Engineer: What is the target, and how does the starting antibody Fv sit on it? Here are the sequences.

Target: PTIGHVGPMMAKPGVTITIDGRGFGSSKGTVYFGTTAVSGADITSWEDTQIKVKIPAVAGGNYNIKVANAAGTASNVYDNFE

Starting design: VH: QVQLQESGPGLVKPSETLSLTCTVSGFSGKYYRDHWVRQAPGKGLEWLGVIKYTGFPLYNTPFTSRLTISVDTSKNQFSLKLSSVTAADTAVYYCARETRNSFDHWGQGTLVTVSS VL: EIVLTQSPDFQSVTPKEKVTITCRASQSVEEFLHWYQQKPDQSPKLLIKHASTLVSGIPSRFSGSGSGTDFTLTINSLEAEDAATYYCQQTYEVPYTFGQGTKLEIK

The predicted pose of the binder on its target:
Amino acid sequence: PTIGHVGPMMAKPGVTITIDGRGFGSSKGTVYFGTTAVSGADITSWEDTQIKVKIPAVAGGNYNIKVANAAGTASNVYDNFE
Amino acid sequence: QVQLQESGPGLVKPSETLSLTCTVSGFSGKYYRDHWVRQAPGKGLEWLGVIKYTGFPLYNTPFTSRLTISVDTSKNQFSLKLSSVTAADTAVYYCARETRNSFDHWGQGTLVTVSS
Amino acid sequence: EIVLTQSPDFQSVTPKEKVTITCRASQSVEEFLHWYQQKPDQSPKLLIKHASTLVSGIPSRFSGSGSGTDFTLTINSLEAEDAATYYCQQTYEVPYTFGQGTKLEIK
Repeated sequence: PTIGHVGPMMAKPGVTITIDGRGFGSSKGTVYFGTTAVSGADITSWEDTQIKVKIPAVAGGNYNIKVANAAGTASNVYDNFE
Repeated sequence: QVQLQESGPGLVKPSETLSLTCTVSGFSGKYYRDHWVRQAPGKGLEWLGVIKYTGFPLYNTPFTSRLTISVDTSKNQFSLKLSSVTAADTAVYYCARETRNSFDHWGQGTLVTVSS
Repeated sequence: EIVLTQSPDFQSVTPKEKVTITCRASQSVEEFLHWYQQKPDQSPKLLIKHASTLVSGIPSRFSGSGSGTDFTLTINSLEAEDAATYYCQQTYEVPYTFGQGTKLEIK
């Protein structure tokens, strides 16, 4: 899987953001905000090219975004999120 | 201060490829994304696509088959190529840098005319 | 795709009057709506970011309000130099989109 874009660039916990890319697969995987894993209900949509996820309750700061598909294959690190 | 400047040919023949480069000077921090936007004469702004060095470009839907955006971090440049151009592609082309969700920095714009 | 519809398309205004321009989004963009000013033969200039935050260096007569789907740009005592076209933009989802623009002229 490969992440192309995460938007918005900055947002508060609870805001649903969009991860655009390719190779995510059709089965729900895991989204990481830094080391914090998000799965289950907070992933509100999962498609091969687009994931929608609620920002988890984490401290304010800059986070690297990574996606692991259902098979556990990890994406590139997207370091443009706050 | 961050400055962006577009460069490239101002005249392109139909069916050929429009090619532009945006040179970025100054430092805007680590967190930014770079965009291309165009404006046909007398018309509004049209977003073309985005690139960040840690990802791959995303394009506006009408352009997915013709548009390539790339980055050269060693030269602080990013580029646009639009293939198979027609007169409808005549526009002023802007590069812009997004920081913190808005386009804070724009190039001066360059007019590209598609004509025989 | 999120469509932004501005109103009005065109307005001719007497100096020192208050001007209000609206932008309506086809779906919520939360606070990720920005306003730009573009004068003839110039690149767009950011005025307001995140719906209501005035950019440093922009005159205080400009203000923005709104969230979700309905947004307003206000110029609170128009000056001759404010004659320009104004665009709203959302950066909530790709493709990023702009409103169609509002052209202001001075009477």

Analyst: The target is the IPT/TIG domain of cyclomaltodextrin glucanotransferase from Niallia circulans. All the complexes are modelled, so both structures and binding outcomes are predictions rather than measurements. Numbering is sequential along each chain.

VH R33, V50 and L58 and VL Y96 surround target H5, with VH F56 lying over the neighbouring strands. CDR-H3 covers the target's P8 to M10 loop, while VH Y31, K52 and Y53 face the loop around target D79. VL Y92 hydrogen-bonds to the backbone of target T16.

Engineer: What does VH K52->A / VH T54->S / VL E30->D do?

Analyst: That mutant is expected to be a weaker binder, so the start remains the working design. In CDR-H2, alanine still meets target Y78 but loses the salt bridge to D79 and the packing on N80. The backbone hydrogen bond from VH 54 to target N76 also goes, while VL 30 stays marginal. Alanine may be too small to replace what lysine supplies, but the mutations aren't separated.

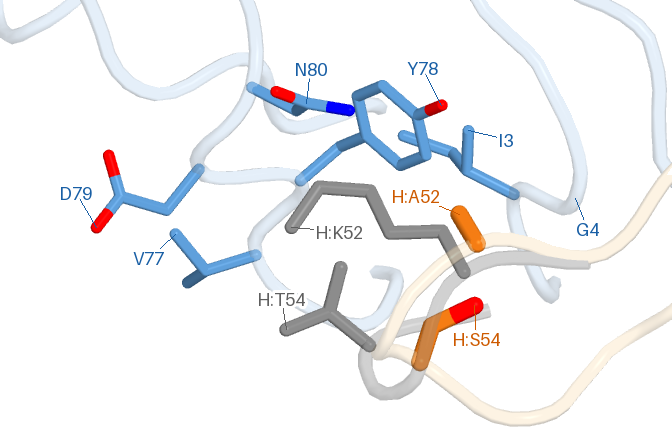
VH K52->A / VH T54->S near target Y78, D79 and N80, with old side chains gray, new ones orange and target residues blue. Only one of the repeated predictions is pictured each time, with dashes for its possible hydrogen bonds; only those that persist from model to model count as bonds in the text.

Engineer: And VH K52->A / VH F56->R?

Analyst: It probably underperforms in silico, and is left behind. The D79 salt bridge is lost again. The phenylalanine in CDR-H2 rests on target T2, I3, G4, G21 and R22, whereas arginine only grazes that area. Glycines leave backbone exposed, which plausibly suits a flat ring better than a flexible, charged chain.

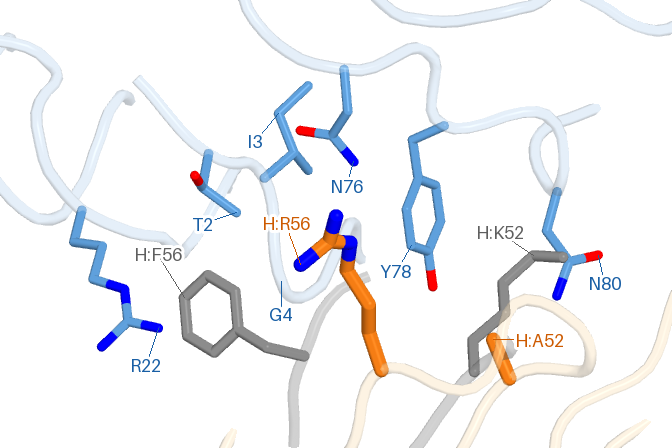
VH K52->A / VH F56->R beside target T2, G4, R22 and Y78.

Engineer: How about VH Y31->N / VH R33->H, in CDR-H1?

Analyst: This pair outperforms the start in silico and becomes the working design. Asparagine gives up tyrosine's packing on target N62, D79 and N80, and just brushes M9. Histidine keeps arginine's hydrogen bonds to target H5 and Y78 and its packing on H5 and M9, but misses the V6 backbone. VL F32 picks up target V15, yet the contacts offer no clear reason for the gain.

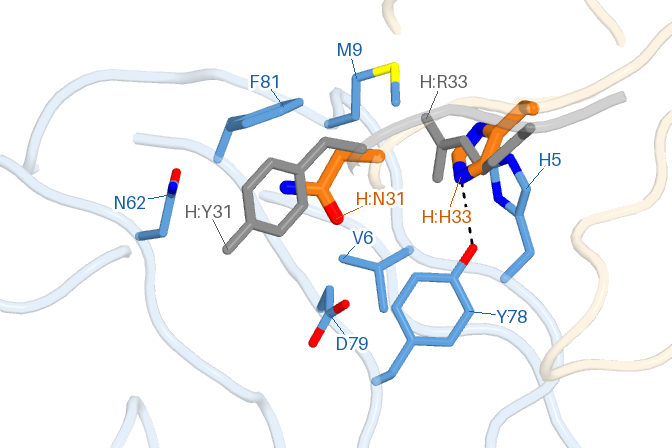
VH Y31->N / VH R33->H among target H5, M9, N62, Y78 and D79.

Engineer: What happens with the reversal VH H33->R alone?

Analyst: Predicted binding is about the same, and histidine stays. Both side chains lie against target H5 and M9 and hydrogen-bond to Y78; arginine trades the bond to H5 for one to the D79 backbone. Since this mutant differs from the start only by VH Y31->N, that mutation is the likely source of the previous gain.

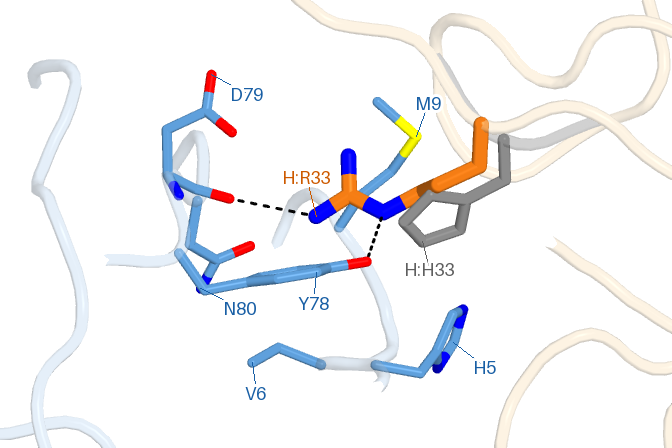
VH H33->R with target H5, M9, Y78 and D79.

Engineer: What about VH K52->V / VH E98->Q / VL E30->Y?

Analyst: It is expected to be a stronger binder, and all three mutations carry forward. Valine leaves lysine's contacts with target Y78 and D79 and settles against H5. Glutamine in CDR-H3 touches target M9 as glutamate does, and tyrosine in CDR-L1 turns a glancing contact with target V15 into real packing. VH F56 also extends onto target H5 and D20. Exchanging charges for nonpolar contact may help, though no single mutation can take the credit.

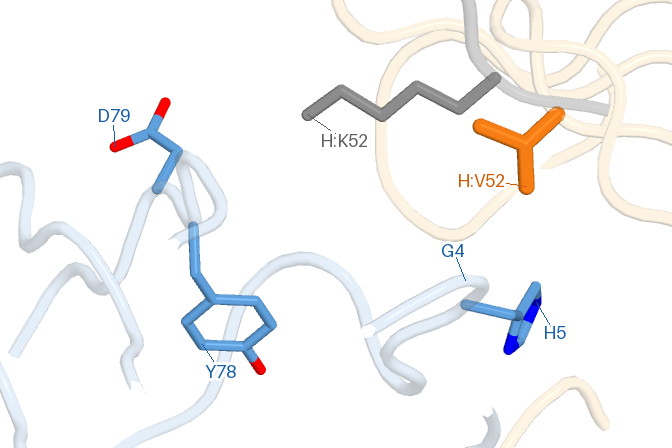
VH K52->V with target G4, H5, Y78 and D79.

Engineer: How does VH F56->E / VL Y30->R / VL T91->I fare?

Analyst: It underperforms badly in silico and is dropped. The mutant has no reliable placement on the target, so its contacts can't be described. In the working design, VH F56 covers the patch around target D20, VL Y30 leans on target V15, and VL T91 hardly reaches target P8. Replacing both rings with charges could cost packing and put glutamate near an aspartate, but that is inference.

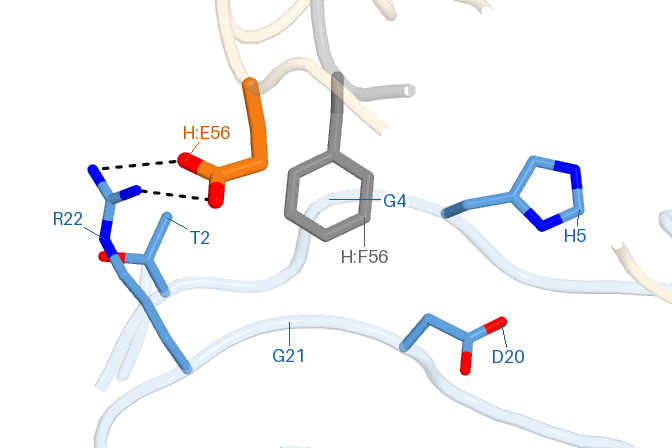
VH F56->E with target G4, H5, D20, G21 and R22.

Engineer: And VH H33->W / VH F56->Y / VL Y92->I?

Analyst: This one is expected to be a much weaker binder, so the working design stands. Tryptophan adds target V6 and G7 to histidine's footprint. Tyrosine at VH 56 loses target D20 but hydrogen-bonds to the G21 backbone. In CDR-L3, isoleucine keeps target P8 while losing both the packing and the backbone hydrogen bond at T16. That loss, or tryptophan's bulk, may outweigh the new contacts.

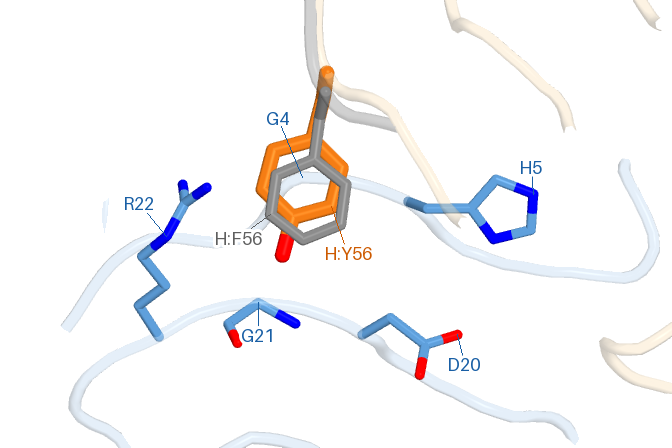
VH F56->Y beside target G4, H5, D20, G21 and R22.

Engineer: What does VH L58->T do by itself?

Analyst: It underperforms in silico, and leucine is kept. This CDR-H2 leucine sits against target H5 and D20, while threonine scarcely reaches H5. Nearby VH F56 loses those same residues, and new CDR-H1 contacts with target Y78 and D79 don't compensate. Leucine's shape and nonpolar character appear to fit this spot.

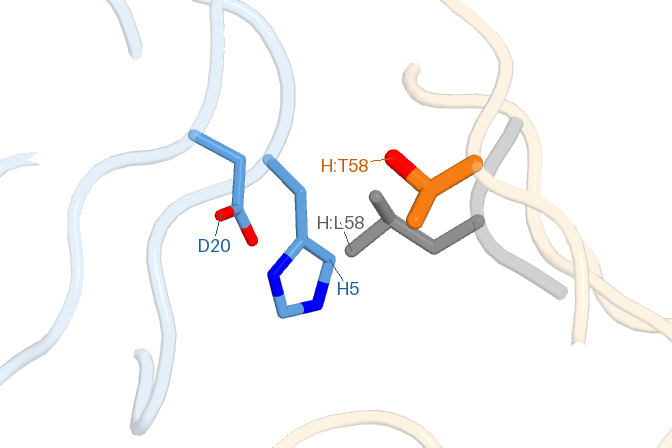
VH L58->T next to target H5 and D20.

Engineer: And VL Y30->F?

Analyst: The two are level in silico, so tyrosine remains. Either ring rests on target V15, with mixed gains and losses elsewhere. This suggests the hydroxyl contributes little.

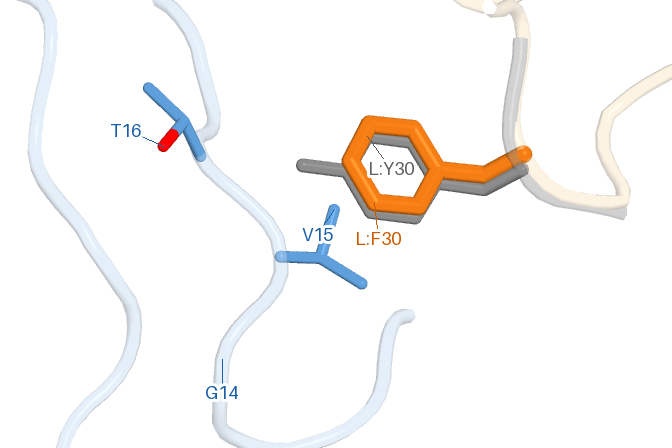
VL Y30->F near target G14, V15 and T16.

Engineer: What comes of VH N101->D / VL Y30->D?

Analyst: A much weaker binder is expected, and neither mutation is kept. The CDR-H3 asparagine hydrogen-bonds to the backbone of target M9 and M10. Aspartate packs against P8 and M9 but retains only the M9 bond; unlike an amide, a carboxylate cannot donate a hydrogen bond. At VL 30, aspartate nearly loses target V15, and VH H33 and F56 both come off target H5. Either new charge could be costly against these largely nonpolar surfaces.

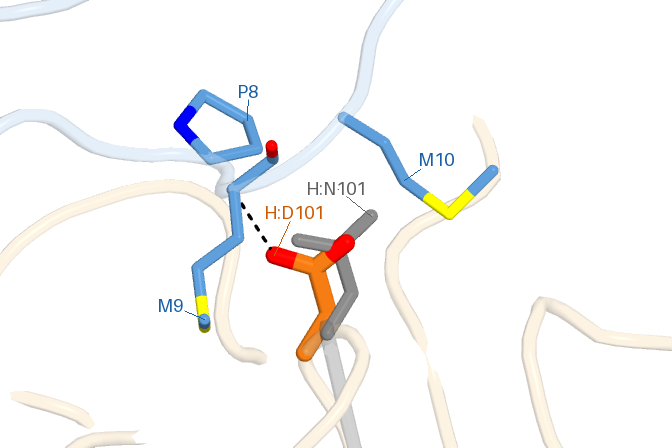
VH N101->D with target P8, M9 and M10.

Engineer: How about VH H33->L / VH T54->L / VH N101->Y?

Analyst: It underperforms by a wide margin in silico, leaving the working design unchanged. Leucine at VH 33 holds target M9 but loses H5, and VH 54 only skims the target with either side chain. Tyrosine lies against target M10 without asparagine's backbone hydrogen bonds. Losing those bonds and the H5 packing is a plausible cause, though their shares are unknown.

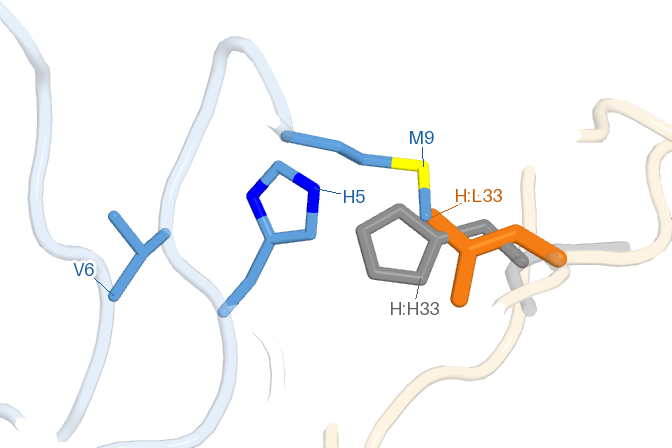
VH H33->L with target H5, V6 and M9.

Engineer: What about VH S28->T?

Analyst: It slightly outperforms the working design in silico and takes its place. Neither residue at this CDR-H1 position makes lasting contact with the target. Elsewhere, VH H33 regains its hydrogen bond to target H5, and VH R100 packs against target M10. Any effect is presumably indirect, perhaps through loop shape.

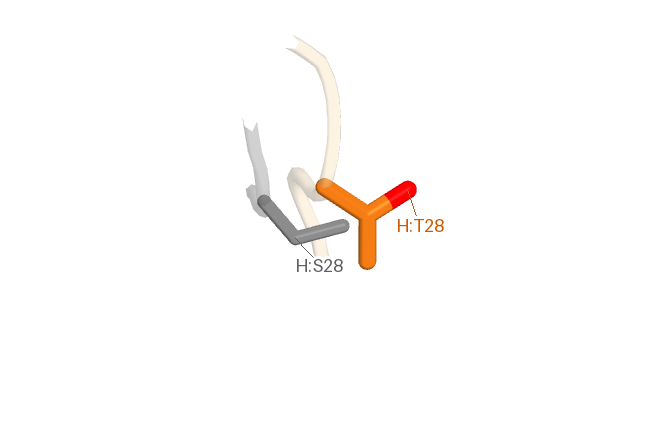
VH S28->T, with no target residue close enough to be drawn.

Engineer: How does VH L58->F compare?

Analyst: It is expected to be a far weaker binder, so leucine stays. Phenylalanine keeps target H5 and D20 and adds G4, but VH H33 loses its packing and hydrogen bond with H5, and VH F56 loses H5 too. The larger ring seems to crowd out its neighbours, so a residue can gain contact while the interface suffers.

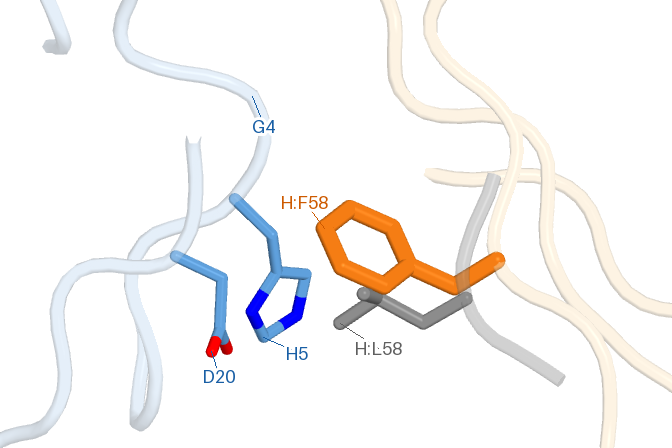
VH L58->F beside target G4, H5 and D20.

Engineer: And VH L58->D / VL Y96->S?

Analyst: In silico it underperforms heavily, and it isn't adopted. Aspartate replaces leucine's packing with a negative charge close to target D20, where repulsion is likely. Serine in CDR-L3 gives up tyrosine's faint touch on target H5, and VH F56 again loses H5. The aspartate is the natural suspect, although it isn't isolated.

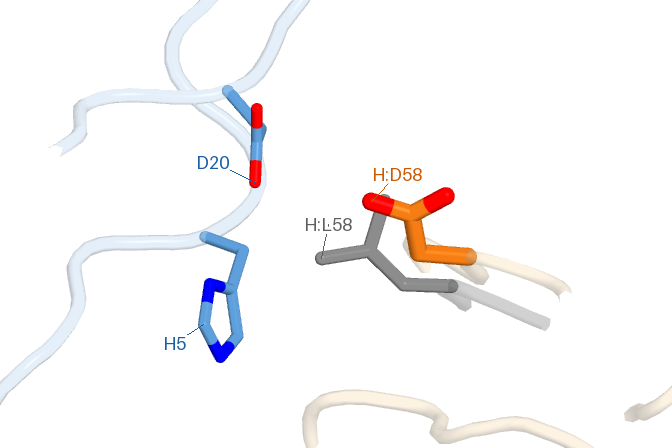
VH L58->D next to target H5 and D20.

Engineer: What does VH N31->S / VH T99->V / VL Y30->M give?

Analyst: That mutant is expected to be a much weaker binder and is set aside. Serine keeps the contact with target N80 and adds a hydrogen bond, valine loses threonine's slight touch on target M9, and methionine still meets target V15. Those changes don't explain so large a drop. Indirect losses may matter, since VH F56, Q98 and N101 stop packing on target H5, M9 and M10, respectively.

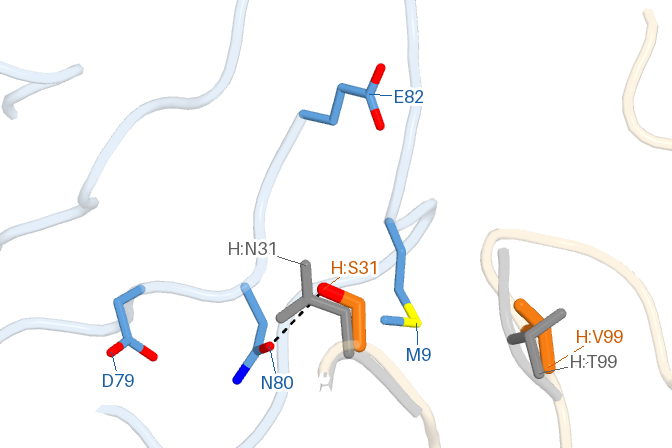
VH N31->S / VH T99->V near target M9, D79, N80 and E82.

Engineer: Which design comes out best overall?

Analyst: The one carrying VH S28->T / VH Y31->N / VH R33->H / VH K52->V / VH E98->Q / VL E30->Y. It is expected to be a far stronger binder than the start, with moderate confidence in its modelled interface.

Final design: VH: QVQLQESGPGLVKPSETLSLTCTVSGFTGKNYHDHWVRQAPGKGLEWLGVIVYTGFPLYNTPFTSRLTISVDTSKNQFSLKLSSVTAADTAVYYCARQTRNSFDHWGQGTLVTVSS VL: EIVLTQSPDFQSVTPKEKVTITCRASQSVYEFLHWYQQKPDQSPKLLIKHASTLVSGIPSRFSGSGSGTDFTLTINSLEAEDAATYYCQQTYEVPYTFGQGTKLEIK

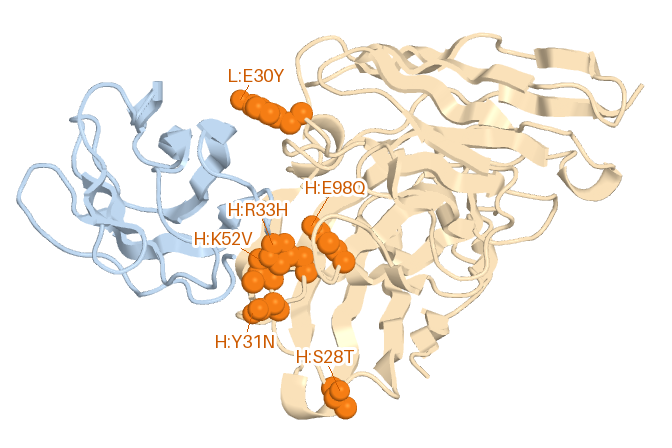
The whole final complex, with the target pale blue, the binder pale orange and side chains that differ from the start as orange spheres.

Engineer: So what does this target want from a binder?

Analyst: The predictions favor a snug cluster around target H5: histidine or arginine at VH 33, valine at VH 52, phenylalanine at VH 56 and leucine at VH 58. The evidence is cleanest for that leucine, where both a smaller polar residue and a larger ring do worse alone. At VH 31, asparagine appears preferable to tyrosine.

Along the target's M9 and M10 loop, the favored design has an amide at VH 101 bonding to backbone, with VH Q98 and R100 packing alongside. Aromatic rings at VL 30, 32 and 92 cover target P8, A11, V15 and T16. Salt bridges join VH R100 to target E82 and VL E93 to target K52.

Mostly on the evidence of combined mutations, the predictions argue against charge at VH 56, acids at VH 58 or 101, and giving up the backbone hydrogen bonds of VH N101 or VL Y92. They also disfavor extra bulk that displaces neighbours from target H5.